One phenylalanine stood out on the target, the flagellar biosynthesis protein FlgN: it met the starting binder both through packing and through a hydrogen bond between their backbones. It lay at one end of a long, mostly helical site.

Target sequence: MNEFITVIEDLTELFQELIQIEQTKLEAVKKNRITYVEDCMNKEQAAILKLRGLERKRELCQEKLGFEGDTFQVILSKISGEEHIMLKGMFNTLSDHVRLFQEINDSARTMIEINLHKINTAINNSQDGTKKDKKQWGGQL

The starting design was a 71-residue minibinder that engaged this site mainly with its third helix and the tail beyond it.

Starting sequence: SIIIAQILELQSAAMSEEEEKLTEEELEAMSEEELEELFEALVEKLKRFRKDLKGAHQKASGPFKGNVRFQ

Modelled complex:
């Protein structure tokens, strides 16, 4: 149980870090700061590796406690009293952090899509205009 | 003038606030050959930026869908 509580706390802290990374990434995308976007991507990749490790630990802790494959809702249905109240609070806090992270991540992804469209339009306009001018005035010049 | 307008647009798309951008006056002082070389360099830089940004978009989508299963 103490090991499981520690893993849930570590996951919550990791998602706090991920929220900060995503907020920084969103700002970097808005300001066209490509090196800052790349730095955020590297930090995000490191955090994904930590997430995979913590998720393995969570799964093992749940197996040891008899909660193999159980969702947080199912775990709470099997626990009563003071322990139920404490875990419900911890699960709600983690779930809120994950939800906030997903919202910011979705916003950053949308901004990236918008910027990719602008970049594609700028490239196409510069090349299409050049090709049209060249083609209209004798083609191959 | 058309190539200068294109370069100004590409600089805005390809370069950060911190990178040194050439002014319209500075571009007007450049030869046609220099302008063409700058234009081509900016297009290639923008294509590289596009590639990096596409990579960021793909990585952000995949890993988190598979790694958040406890909810």
């Amino acid at each position: 149980m103490n090991e499981f509580i520690t893993v849930i706390e570590d996951l919550t802290e990791l998602f706090q870090e991920l929220i900060q990374i995503e907020q920084t990434k969103l700002e970097a995308v808005k300001k066209n700061r490509i090196t800052y976007v790349e730095d955020c991507m590297n930090k995000e990749q490191a955090a994904i590796l930590k997430l995979r490790g913590l998720e393995r630990k969570r799964e093992l802790c749940q197996e040891k406690l008899g909660f193999e494959g159980d969702t947080f809702q199912v775990i709470l249905s099997k626990i009563s009293g003071e322990e139920h109240i404490m875990l419900k609070g911890m699960f709600n806090t983690l779930s809120d952090h994950v939800r906030l992270f997903q919202e910011i991540n979705d916003s950053a992804r949308t901004m990236i899509e918008i910027n990719l469209h602008k970049i594609n339009t700028a490239i196409n306009n510069s090349q299409d205009g050049t090709k049209k001018d060249k083609k209209q005035w004798g083609g191959q010049l | 003038s058309i190539i200068i307008a294109q370069i100004l647009e590409l600089q805005s798309a390809a370069m950060s606030e911190e990178e040194e951008k050439l002014t319209e006056e500075e571009l007007e002082a450049m030869s046609e050959e220099e302008l063409e070389e700058l234009f081509e360099a900016l297009v290639e830089k923008l294509k590289r930026f596009r590639k990096d940004l596409k990579g960021a978009h793909q990585k952000a989508s995949g890993p988190f869908k598979g790694n958040v299963r406890f909810q």

All structures and binding outcomes here were computational estimates, and none was measured. Each mutant was built on, and compared with, the best design so far, called the working design.

## Mutant 1: R50->Q

Honestly, the R50->Q mutant looked like a step backward in predicted binding. On the binder's third helix, R50 had rested against target I119 and I123 and hydrogen-bonded to N120. Glutamine kept that bond but traded I123 for L116, suggesting that arginine's longer reach mattered. R50 stayed.

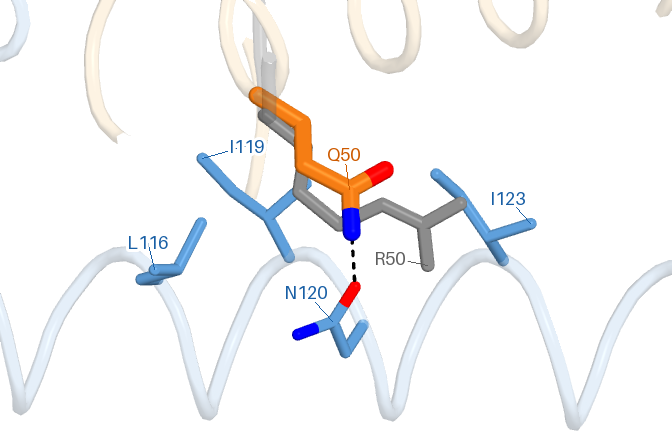
R50->Q, with the old side chain gray, the new one orange, and target L116, I119, N120 and I123 blue. Here and below, any dashes link polar atoms that lie close in one sampled model; the text follows the consensus of the predictions, so the two can differ.

## Mutant 2: A60->K/S61->E

For the A60->K/S61->E variant, the computed strength of binding persisted. Both original third-helix residues had touched target R109, the serine through a hydrogen bond. Lysine only grazed R109 and glutamate found no stable partner, so those contacts seemed dispensable. The pair was not adopted.

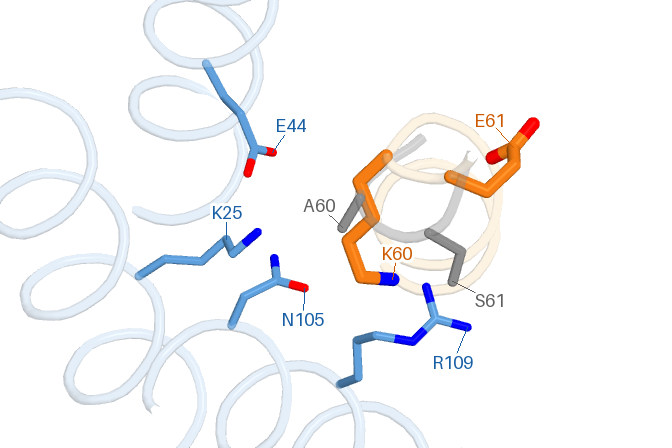
A60->K/S61->E with target K25, E44, N105 and R109.

## Mutant 3: S61->D

Introducing S61->D into the binder kept its predicted affinity about level. Aspartate replaced the hydrogen bond to target R109 with a salt bridge, whose benefit may have been offset by the cost of stripping water from the charges. Serine remained.

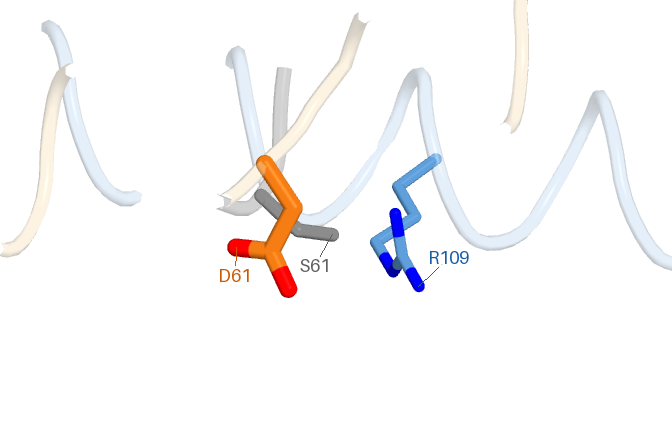
S61->D beside target R109.

## Mutant 4: Q71->S

The Q71->S mutant looked like a setback in the modelling. The binder's terminal glutamine had touched target V98 and hydrogen-bonded to the backbone of S95. Serine may be too short to do either, but its placement was too uncertain to confirm this. Q71 was retained.

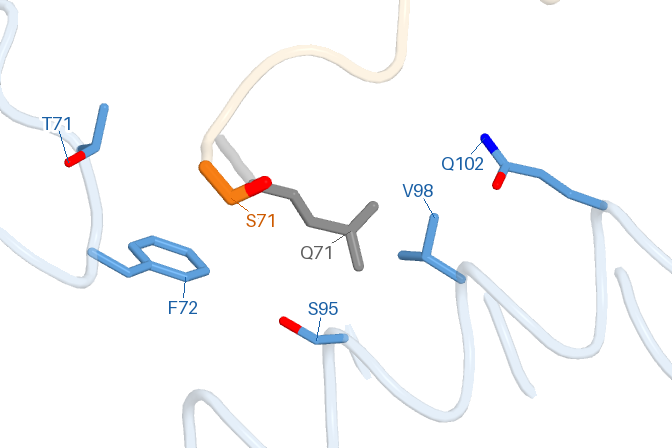
Q71->S with target T71, F72, S95, V98 and Q102.

## Mutant 5: F70->V

For the F70->V variant, the predicted strength of binding shrank. F70, in the binder's tail, had nestled among target E55, R58, F72, L94 and V98, whereas valine reached only F72. The small branched side chain probably left this pocket underfilled, and the substitution was dropped.

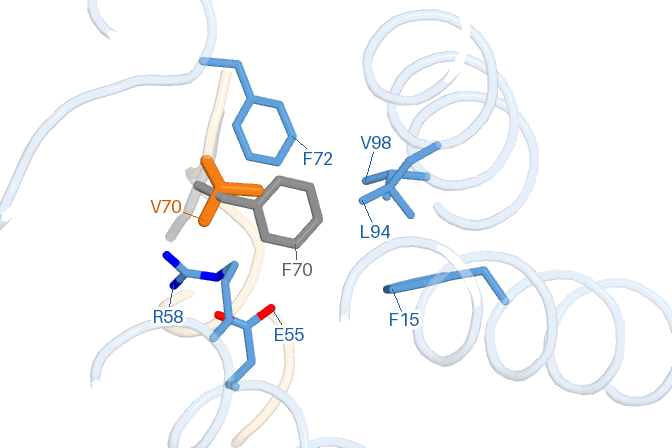
F70->V among target F15, E55, R58, F72, L94 and V98.

## Mutant 6: F39->H

Introducing F39->H into the binder raised its predicted affinity. The third-helix phenylalanine had leaned on target S126, which histidine only brushed. A polar ring may suit that serine's surroundings better, although the local contacts did not explain the gain. Elsewhere, binder E9 picked up target A122 and N125, while a few contacts near the tail lapsed. This became the working design.

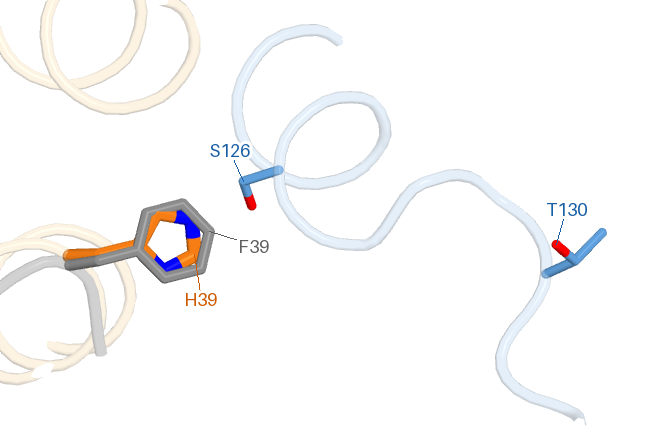
F39->H near target S126 and T130.

## Mutant 7: A13->E/E17->Q

Honestly, the A13->E/E17->Q mutant looked like a wash in the predictions. Both positions had only skimmed the target. Now first-helix E13 lay against target K118 and made a backbone hydrogen bond with N32, while loop residue Q17 met target K31. Packing lost elsewhere may have cancelled these additions, and neither was kept.

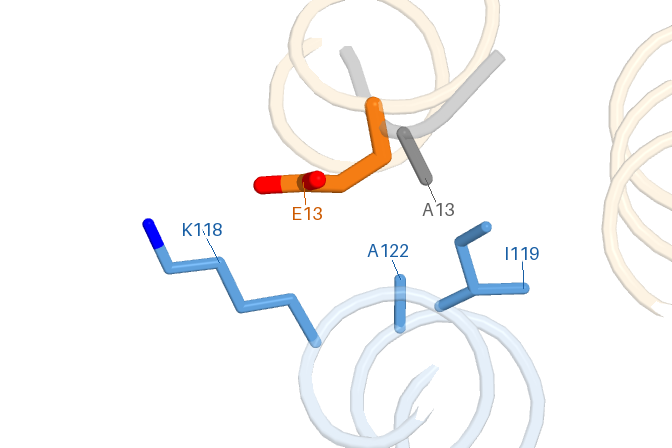
A13->E with target K118, I119 and A122.

## Mutant 8: D52->T/K59->M

For the D52->T/K59->M variant, the predicted strength of binding grew by a large margin. On the third helix, D52 had held a negative charge close to target E38. Threonine removed that repulsion, hydrogen-bonded to E38 and touched I34. Further along, binder K59 had hardly reached target M41 and Q45, whereas the flexible, nonpolar methionine settled against both and E44.

Either change could have driven the gain, since neither was tried alone. Both entered the working design.

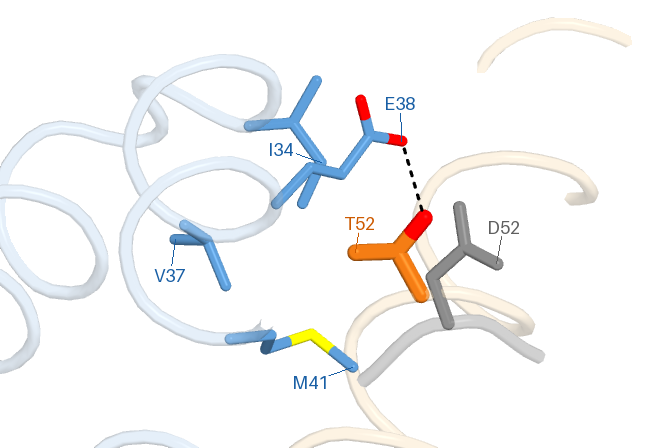
D52->T with target I34, V37, E38 and M41.

## Mutant 9: M15->R

Introducing M15->R left the binder's expected affinity about the same. This loop position went from scarcely touching target N32 to making a backbone hydrogen bond with it, an interaction that probably did not require arginine. Methionine stayed.

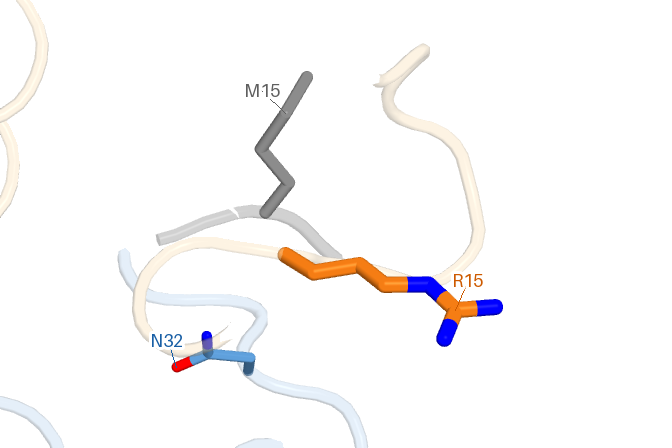
M15->R beside target N32.

## Mutant 10: G55->R/R69->N

The G55->R/R69->N mutant looked like a draw in modelled binding. On the third helix, R55 lay against target M41, which glycine had hardly touched. In the tail, N69 gave up arginine's faint contact with target R58 and E59. These changes were apparently minor or offsetting, and were not carried forward.

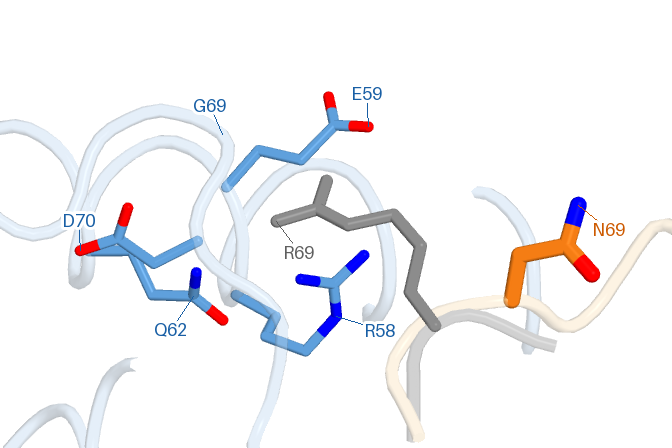
R69->N with target R58, E59, Q62, G69 and D70.

## Mutant 11: E9->R/T52->S

For the E9->R/T52->S variant, the computed strength of binding fell. First-helix E9 had touched target A122 and hydrogen-bonded to N125, but arginine held no lasting contact. Serine preserved threonine's contacts with target I34 and E38, including the hydrogen bond. That pointed toward position 9, though the missing threonine methyl could also have mattered. The pair was discarded.

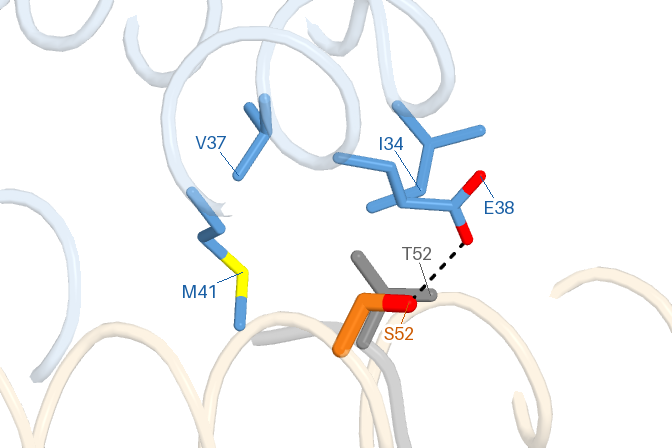
T52->S with target I34, V37, E38 and M41.

## Mutant 12: L46->A

Introducing L46->A into the binder increased its modelled affinity. Like leucine, alanine at this third-helix position touched target I119 and I123. Meanwhile binder S12 and A13 gained backbone hydrogen bonds with target N32, and A13 reached I119, although some other packing was lost. The smaller side chain may have let the first helix reseat against the target. A46 joined the working design.

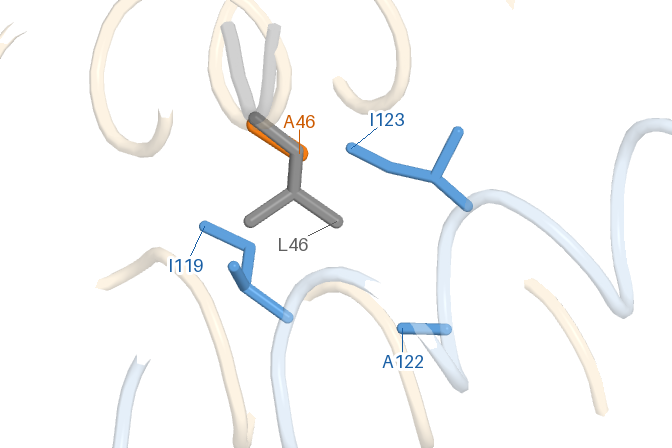
L46->A with target I119, A122 and I123.

## Mutant 13: F64->V

Frankly, the F64->V mutant looked like a wash for predicted affinity. Late in the third helix, F64 had contacted target L18, I48, L51 and F101, while valine touched F15 and F101. This hydrophobic patch apparently tolerated a smaller nonpolar residue, though the contacts did not show why. F64 remained.

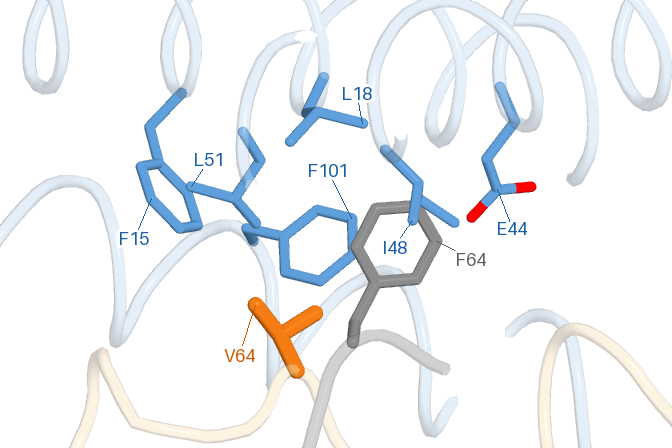
F64->V among target F15, L18, E44, I48, L51 and F101.

## Mutant 14: T52->V

For the T52->V variant, the expected strength of binding held. Valine, similar in shape to threonine, still lay against target I34 and E38 but lost the hydrogen bond. Being uncharged and fitting the space therefore seemed more important than that bond. Threonine stayed.

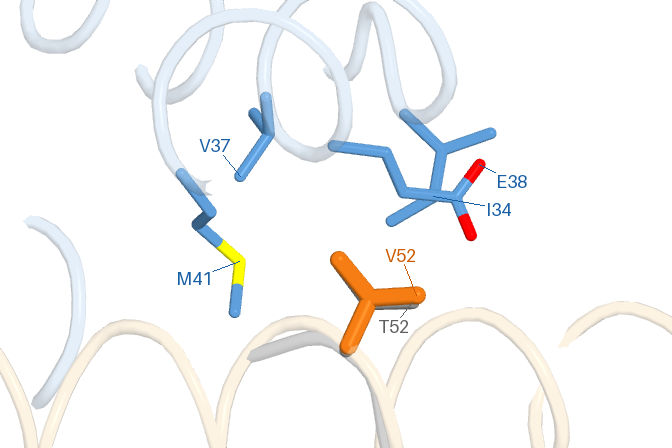
T52->V with target I34, V37, E38 and M41.

## Mutant 15: I3->L

Introducing I3->L into the binder preserved its predicted affinity. Neither side chain made lasting contact with the target from the start of the first helix, consistent with a conservative swap outside the interface. It was not adopted.

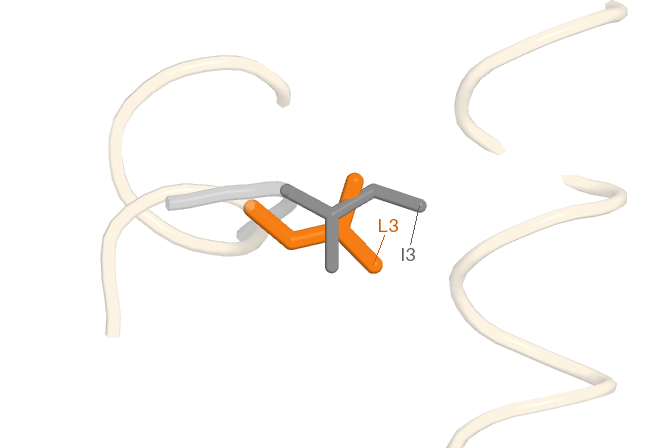
I3->L, with no target residue near enough to draw.

## Mutant 16: A46->I/H57->V

The A46->I/H57->V mutant looked like a step backward in computed binding. Isoleucine kept alanine's contacts with target I119 and I123, but binder A13 lost its bond to target N32, perhaps because bulk had returned. Further along the third helix, valine retained target I112 but lost histidine's packing and hydrogen bond with E113. Either substitution could have been responsible, and both were rejected.

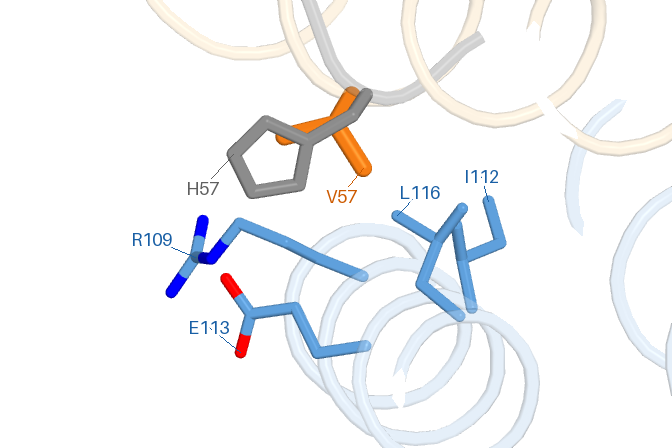
H57->V with target R109, I112, E113 and L116.

## The resulting design

The best design overall was mutant 12, carrying F39->H/L46->A/D52->T/K59->M. Its predicted binding was far better than the start's, and its interface was modelled with confidence.

Final sequence: SIIIAQILELQSAAMSEEEEKLTEEELEAMSEEELEELHEALVEKAKRFRKTLKGAHQMASGPFKGNVRFQ

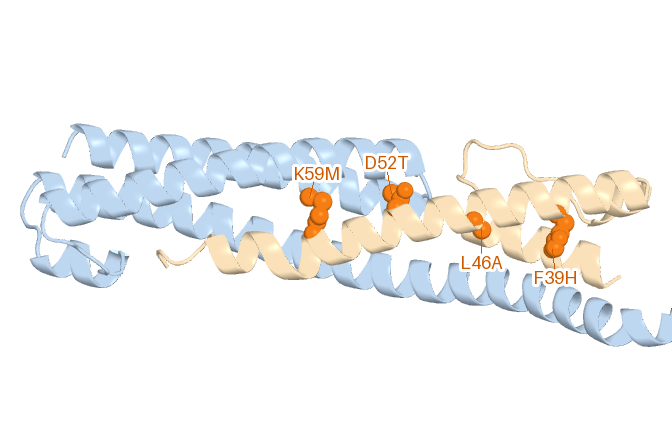
The final complex, with the target pale blue, the binder pale orange, and side chains that differ from the start as orange spheres.

The predictions favored a third helix laid along FlgN, with a large aromatic at binder position 70 filling the pocket by target F72, L94 and V98. They preferred arginine to glutamine at 50, glutamine to serine at 71, and histidine to phenylalanine at 39, where the final model showed a hydrogen bond to target S126. Position 46 did best when small, against target I119 and I123.

The largest predicted gain paired an uncharged, branched residue at 52, beside target E38, with methionine at 59, against target M41. Binder E9 and H57, which hydrogen-bonded to target N125 and E113 respectively, seemed worth keeping, although each was changed only within a pair. Position 64 accepted a smaller hydrophobe, and added polar contacts at 15 and 61 brought no clear benefit. The predictions argued against shrinking F70, restoring bulk at 46, or returning to the charged pair at 52 and 59.